The target is a lipoprotein from Leptospiraceae.

Target sequence: MKYLETEQIIPSKGMSYTMYEVEGEDQIQKMMTYIPNTDEIHIYPKPPVKKLYKPELCKVIDEVVFSELWKLGEERKAAK

Starting nanobody: QVQLQESGGGLVQAGGSLRLSCAASGYSFSFNYLGWYRQAPGKEREFVAAISKGGSTLYADSVKGRFTISRDNAKNTVYLQMNSLKPEDTAVYYCAAIDFSNGGGNLYWGQGTQVTVSS

The two are predicted to dock like this:
């Protein structure tokens, strides 16, 4: 598995980071978004897209970055 | 340059308490995520506890109810209060920080502090 990150600016919220757990070259297994300014986390265990566009242009991130925020997203979802 | 410095480790008898500290330096910013990992001899490094910038906490099941994570944003410091310590808690404890302020998710580690719990 490798862990990849893309970014975009959301008006009024600032940077949004989309993070992917990827098998092989481009097969998305898990997807999540994190917005640092609002501390919002959204997790997608069934990602809406299965193939990552141009994975070679993504930032490589440590598995710990993905897994830590993913665990927090799971905890928040369970706490309702 | 981000630097993390752990302190507060040592030798303690089972049932005792220790308080770990990790001071962050190098940048004047609040980390998005601060946490503690530990590594026992012959085992892989494992998650212990974490606290988000907003104060949300997460604990490994093995430490829930015994350990409390907290942070002091003014001092850029994270704490781990460890109560009811067991020999199974013996490990090197590592501070970890995750920051998104400079080009996306970056991970920083401290050097580790030894905690030894004797029976």
């Amino acid at each position: 598995m490798k862990y990849l990150e893309t970014e975009q600016i959301i008006p009024s919220k600032g940077m949004s980071y989309t993070m992917y757990e990827v098998e092989g070259e481009d097969q998305i297994q898990k997807m999540m978004t994190y917005i640092p300014n609002t501390d919002e986390i959204h997790i997608y265990p069934k990602p809406p897209v299965k193939k990552l566009y141009k994975p070679e242009l993504c930032k490589v991130i440590d598995e710990v970055v993905f897994s830590e925020l993913w665990k927090l997203g799971e905890e928040r979802k369970a706490a309702k | 340059q981000v630097q993390l410095q752990e302190s507060g480790g040592g030798l303690v008898q089972a049932g005792g308490s220790l308080r770990l500290s990790c001071a962050a330096s190098g940048y004047s910013f609040s980390f998005n995520y601060l946490g503690w990992y530990r590594q026992a001899p012959g085992k892989e490094r494992e998650f212990v506890a974490a606290i988000s910038k907003g104060g949300s906490t997460l604990y490994a099941d093995s430490v829930k109810g015994r350990f409390t994570i907290s942070r002091d944003n003014a001092k850029n410091t994270v704490y781990l209060q460890m109560n009811s310590l067991k020999p199974e808690d013996t490990a090197v404890y590592y501070c970890a920080a995750i920051d998104f302020s400079n080009g996306g998710g970056n991970l920083y580690w401290g050097q580790g502090t030894q905690v030894t719990v004797s029976s």

Every structure and binding effect described here is a computer prediction rather than a measurement.

If you make N32D in the binder's CDR1 (numbering runs sequentially along each chain), predicted binding goes up. Asparagine and aspartate both rest against target Y34 and hydrogen-bond to it, while binder F100 loses its contact with target P36. The contacts do not explain the gain, though a charged carboxylate may accept a stronger hydrogen bond. This candidate becomes the current lead.

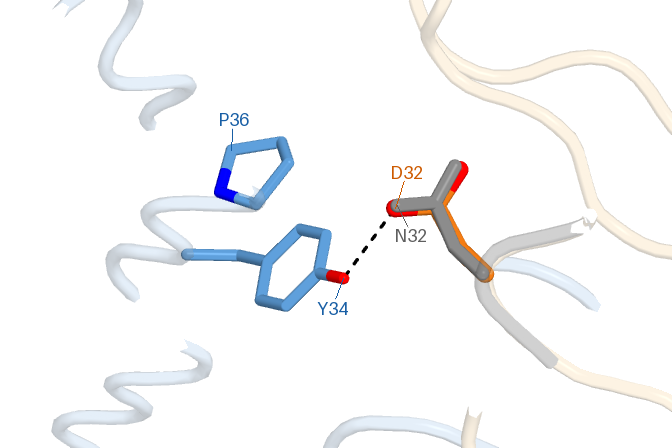
N32D beside target Y34 and P36, with the old side chain in gray, the new one in orange and target residues in blue. Each close-up shows one of several predicted models, with close polar atoms joined by dashes; the text follows the consensus of the predictions, so the two can differ.

For I98V in CDR3, predicted binding is lower. Isoleucine touches both V65 and E68 on a target helix, whereas valine, one carbon smaller, reaches only V65. That lost reach probably accounts for the decline, and I98 stays.

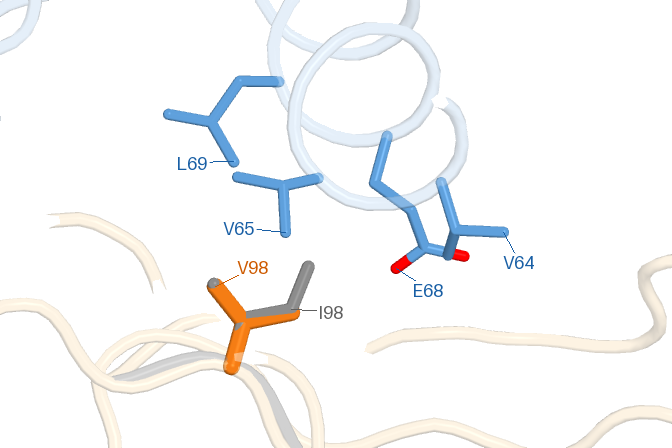
I98V with target V64, V65, E68 and L69.

Introduce I98H and what you get is a large decline in predicted binding. The candidate cannot be placed reliably on the target. A flat, polar imidazole is plausibly a poor substitute for a branched hydrocarbon next to target V65.

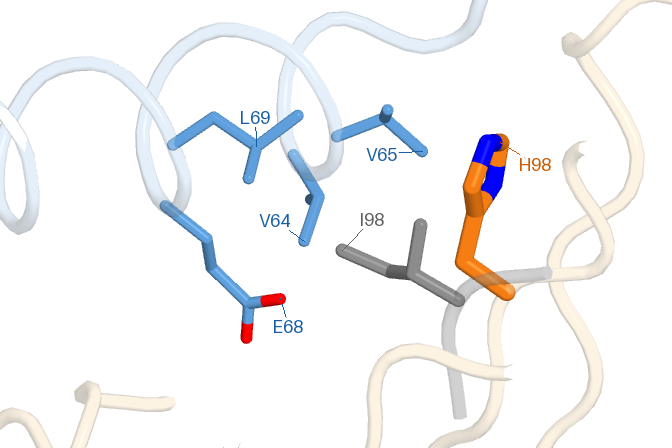
I98H near target V65, E68 and L69.

If you make L58V in CDR2, computed binding rises. Valine keeps leucine's contacts with K71 and E75 on the target helix and adds L72. Elsewhere, binder Y33, F47 and I98 gain contacts with target I41, K71 and L69, respectively, suggesting that the shorter side chain lets the surfaces settle closer. The current lead now carries N32D+L58V.

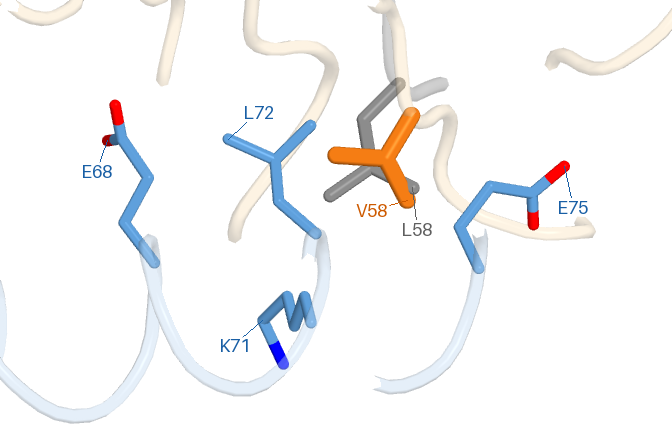
L58V with target E68, K71, L72 and E75.

For I98V on this new background, modelled binding is again lower. Isoleucine now spans target V65, E68 and L69, and valine retains only V65. New hydrogen bonds from binder S52 to target D39 and R76, and from the binder's G54 backbone to D39, apparently cannot make up for the lost packing.

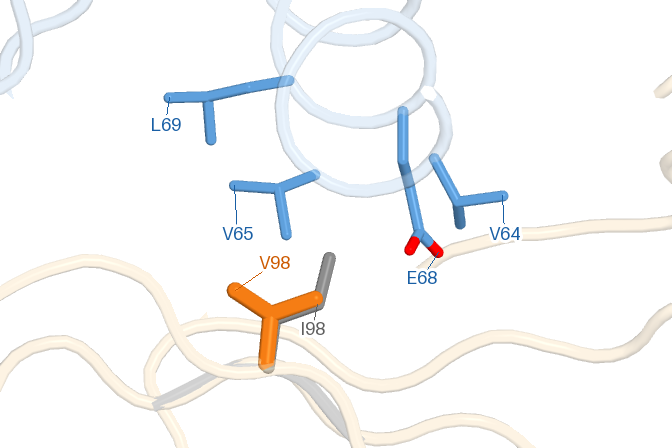
I98V on the N32D+L58V background, with target V65, E68 and L69.

Introduce L107F in CDR3 and you get a steep fall in predicted binding. The ring touches target D62 and V64 just as leucine does, but binder W109 loses V64 and binder Y33 loses target I41. The extra bulk may disturb neighbouring packing, even though binder F47 and S52 each gain an interaction. L107 is kept.

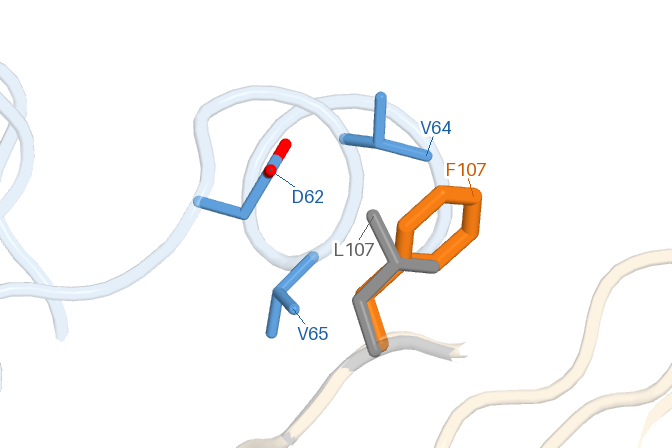
L107F with target D62, V64 and V65.

If you make G104L in CDR3, predicted binding drops sharply. Glycine only grazes target E5, Y17 and K59, and the leucine candidate has no dependable bound structure. In the starting binder, the flanking glycines hydrogen-bond to the target through their backbones, so this stretch may need glycine's flexibility or lack room for a side chain.

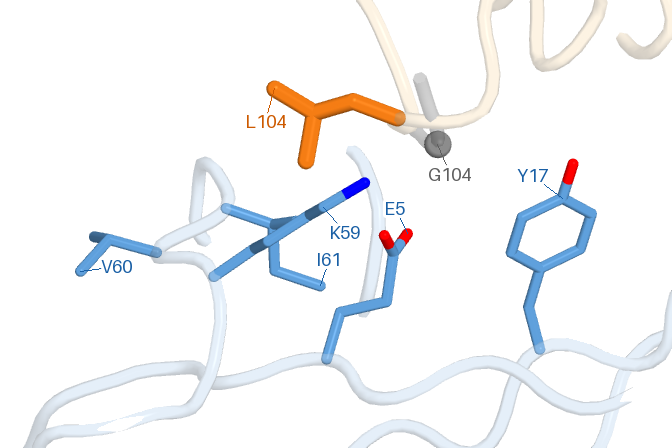
G104L among target E5, Y17, K59, V60 and I61.

For S56R in CDR2, computed binding is much lower. Serine hydrogen-bonds to target R76. Arginine still touches that residue, but replaces the bond with two positive charges close together, making repulsion the likely cause. Binder Y37 and A50 also lose contact with target V64 and E68, respectively.

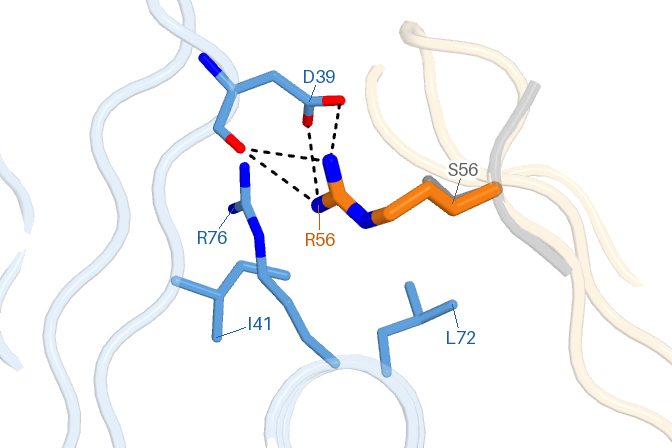
S56R with target R76, L72, D39 and I41.

Introduce I98F and the result is a large loss of predicted binding. No trustworthy arrangement of the complex emerges, so the new contacts are unknown. Hydrophobicity alone seems insufficient here: the space against target V65, E68 and L69 probably suits isoleucine's shape better than a broad, rigid ring.

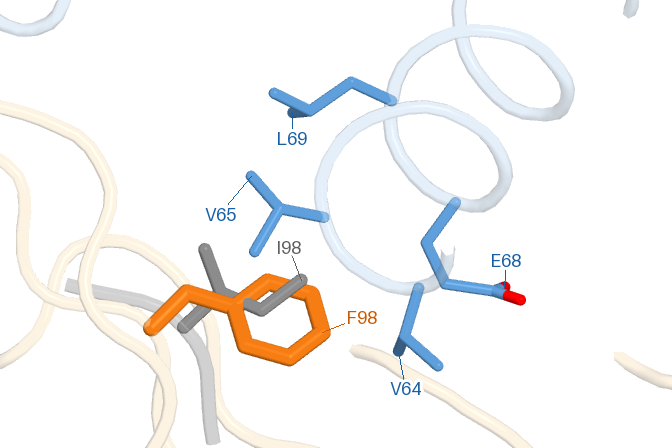
I98F beside target V64, V65, E68 and L69.

If you make D32V, modelled binding goes far down. Valine still lies against target Y34, but its side chain cannot hydrogen-bond to it. Next door, binder Y33 trades target Y34 and I41 for E68, and binder F47 shifts from target K71 to E68. The missing bond may help hold CDR1 in position.

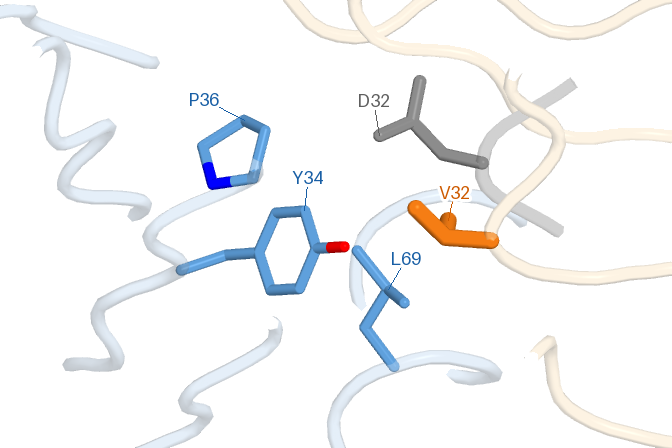
D32V with target Y34, P36 and L69.

For I98D, predicted binding is far lower, and the binding geometry is uncertain. In the current lead's arrangement, aspartate would put a negative charge beside target E68 and the hydrophobic V65 and L69. Both repulsion and the cost of stripping water from a carboxylate could contribute.

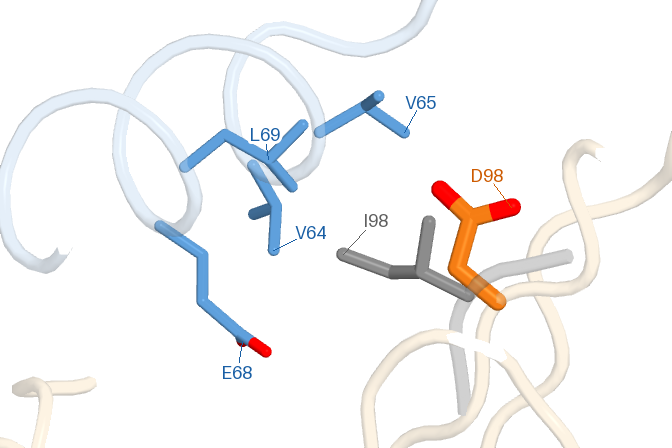
I98D laid onto the current lead's pose, with target V65, E68 and L69.

Introduce L34Y in the binder's CDR1 and you get essentially no shift in predicted binding. Either side chain merely brushes target E68, which may explain the tolerance. Binder S52 gains a hydrogen bond to target R76, while binder I98 loses contact with target L69. The swap is not carried forward.

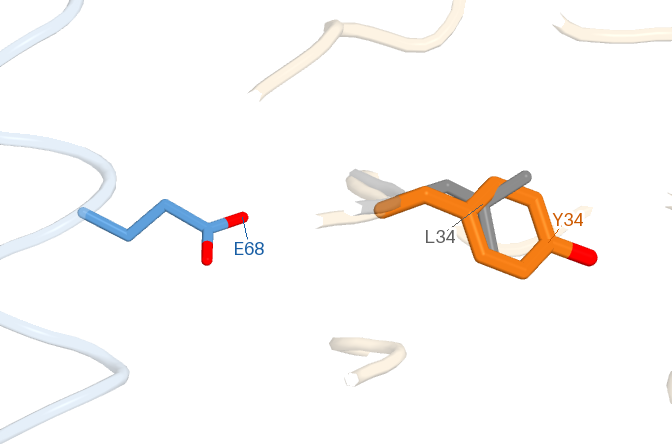
Binder L34Y with target E68.

If you make Y33E in CDR1, computed binding falls steeply. Tyrosine sits against target Y34, I41, L69 and L72, whereas the glutamate candidate yields no reliable complex. A carboxylate is probably ill suited to this largely hydrophobic patch, especially with target E68 nearby.

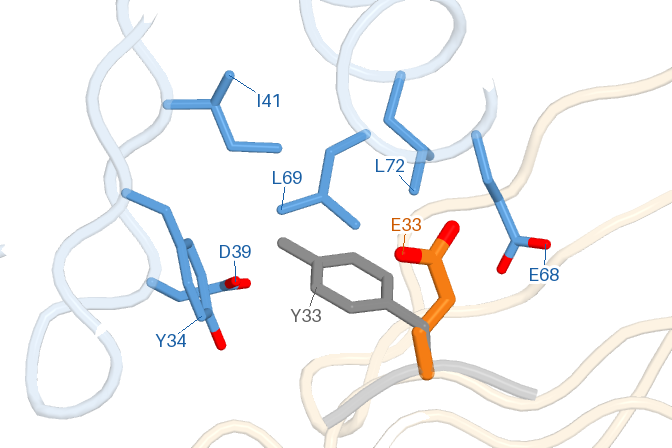
Y33E laid onto the current lead's pose, with target Y34, I41, E68, L69 and L72.

For D32Y, expected binding is much lower. Tyrosine keeps the contact with target Y34 but, despite its hydroxyl, does not form the hydrogen bond. Binder Y33 again leaves target Y34 and I41 for E68. Together with D32V, this suggests that position 32 needs a polar group on a short side chain.

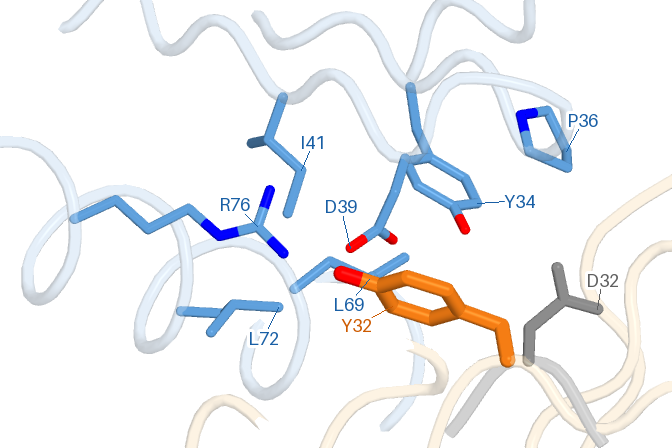
D32Y with target Y34, P36, I41 and their neighbours.

Introduce Y33V and what you get is an improvement in predicted binding. Valine gives up target Y34 and I41, keeps L69 and L72, and adds E68, so it now rests wholly on the helix. Binder Y37 gains packing against target E68 and binder S52 hydrogen-bonds to target D39 and R76, although binder I98 loses target L69. Unlike glutamate, valine preserves a nonpolar surface here, and its small size may let CDR2 fit more closely. The swap joins the current lead.

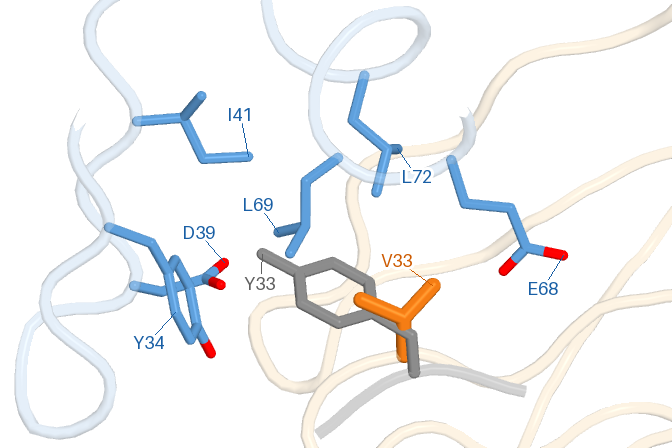
Y33V with target Y34, I41, E68, L69 and L72.

If you make K53W in CDR2, predicted binding stays about where it is. Both side chains donate a hydrogen bond to the backbone of target P36, while the packing moves from P36 to target T38 and D39. This looks like an even trade, and K53 remains.

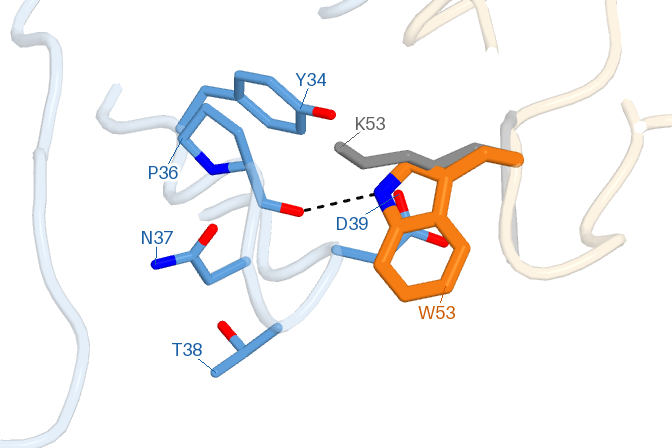
K53W with target P36, N37, T38 and D39.

The best design overall carries N32D+Y33V+L58V and is predicted to bind far better than the starting nanobody, with a confidently modelled interface.

Final sequence: QVQLQESGGGLVQAGGSLRLSCAASGYSFSFDVLGWYRQAPGKEREFVAAISKGGSTVYADSVKGRFTISRDNAKNTVYLQMNSLKPEDTAVYYCAAIDFSNGGGNLYWGQGTQVTVSS

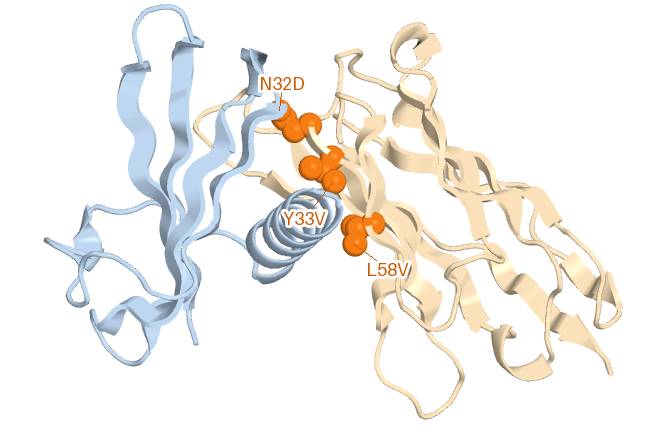
The whole final complex, with the target in pale blue, the binder in pale orange and the side chains that differ from the start as orange spheres.

The predictions favor a binder that fits snugly along the target's helical surface from V64 to R76, using aliphatic side chains of the right size. Valine is preferred at binder positions 33 and 58, but smaller is not always better: at 98, isoleucine outranks valine as well as histidine, phenylalanine and aspartate. Leucine is preferred to phenylalanine at 107. Framework residues Y37, F47 and W109 also meet this surface, and CDR3's F100 bridges it to target Y17, M19 and Y34, though none of these four is varied.

Around that core, the predictions favor short polar side chains that hydrogen-bond: aspartate at binder position 32 for target Y34, and serine at 56 for target R76, with binder S52 also bonding to target D39 and R76. Binder positions 34 and 53 each tolerate the aromatic swap tried, without benefit. The changes to avoid are a negative charge at binder position 33 or 98, a positive charge facing target R76, rings at 98 or 107, bulk in place of G104, and loss of the hydrogen bond at 32.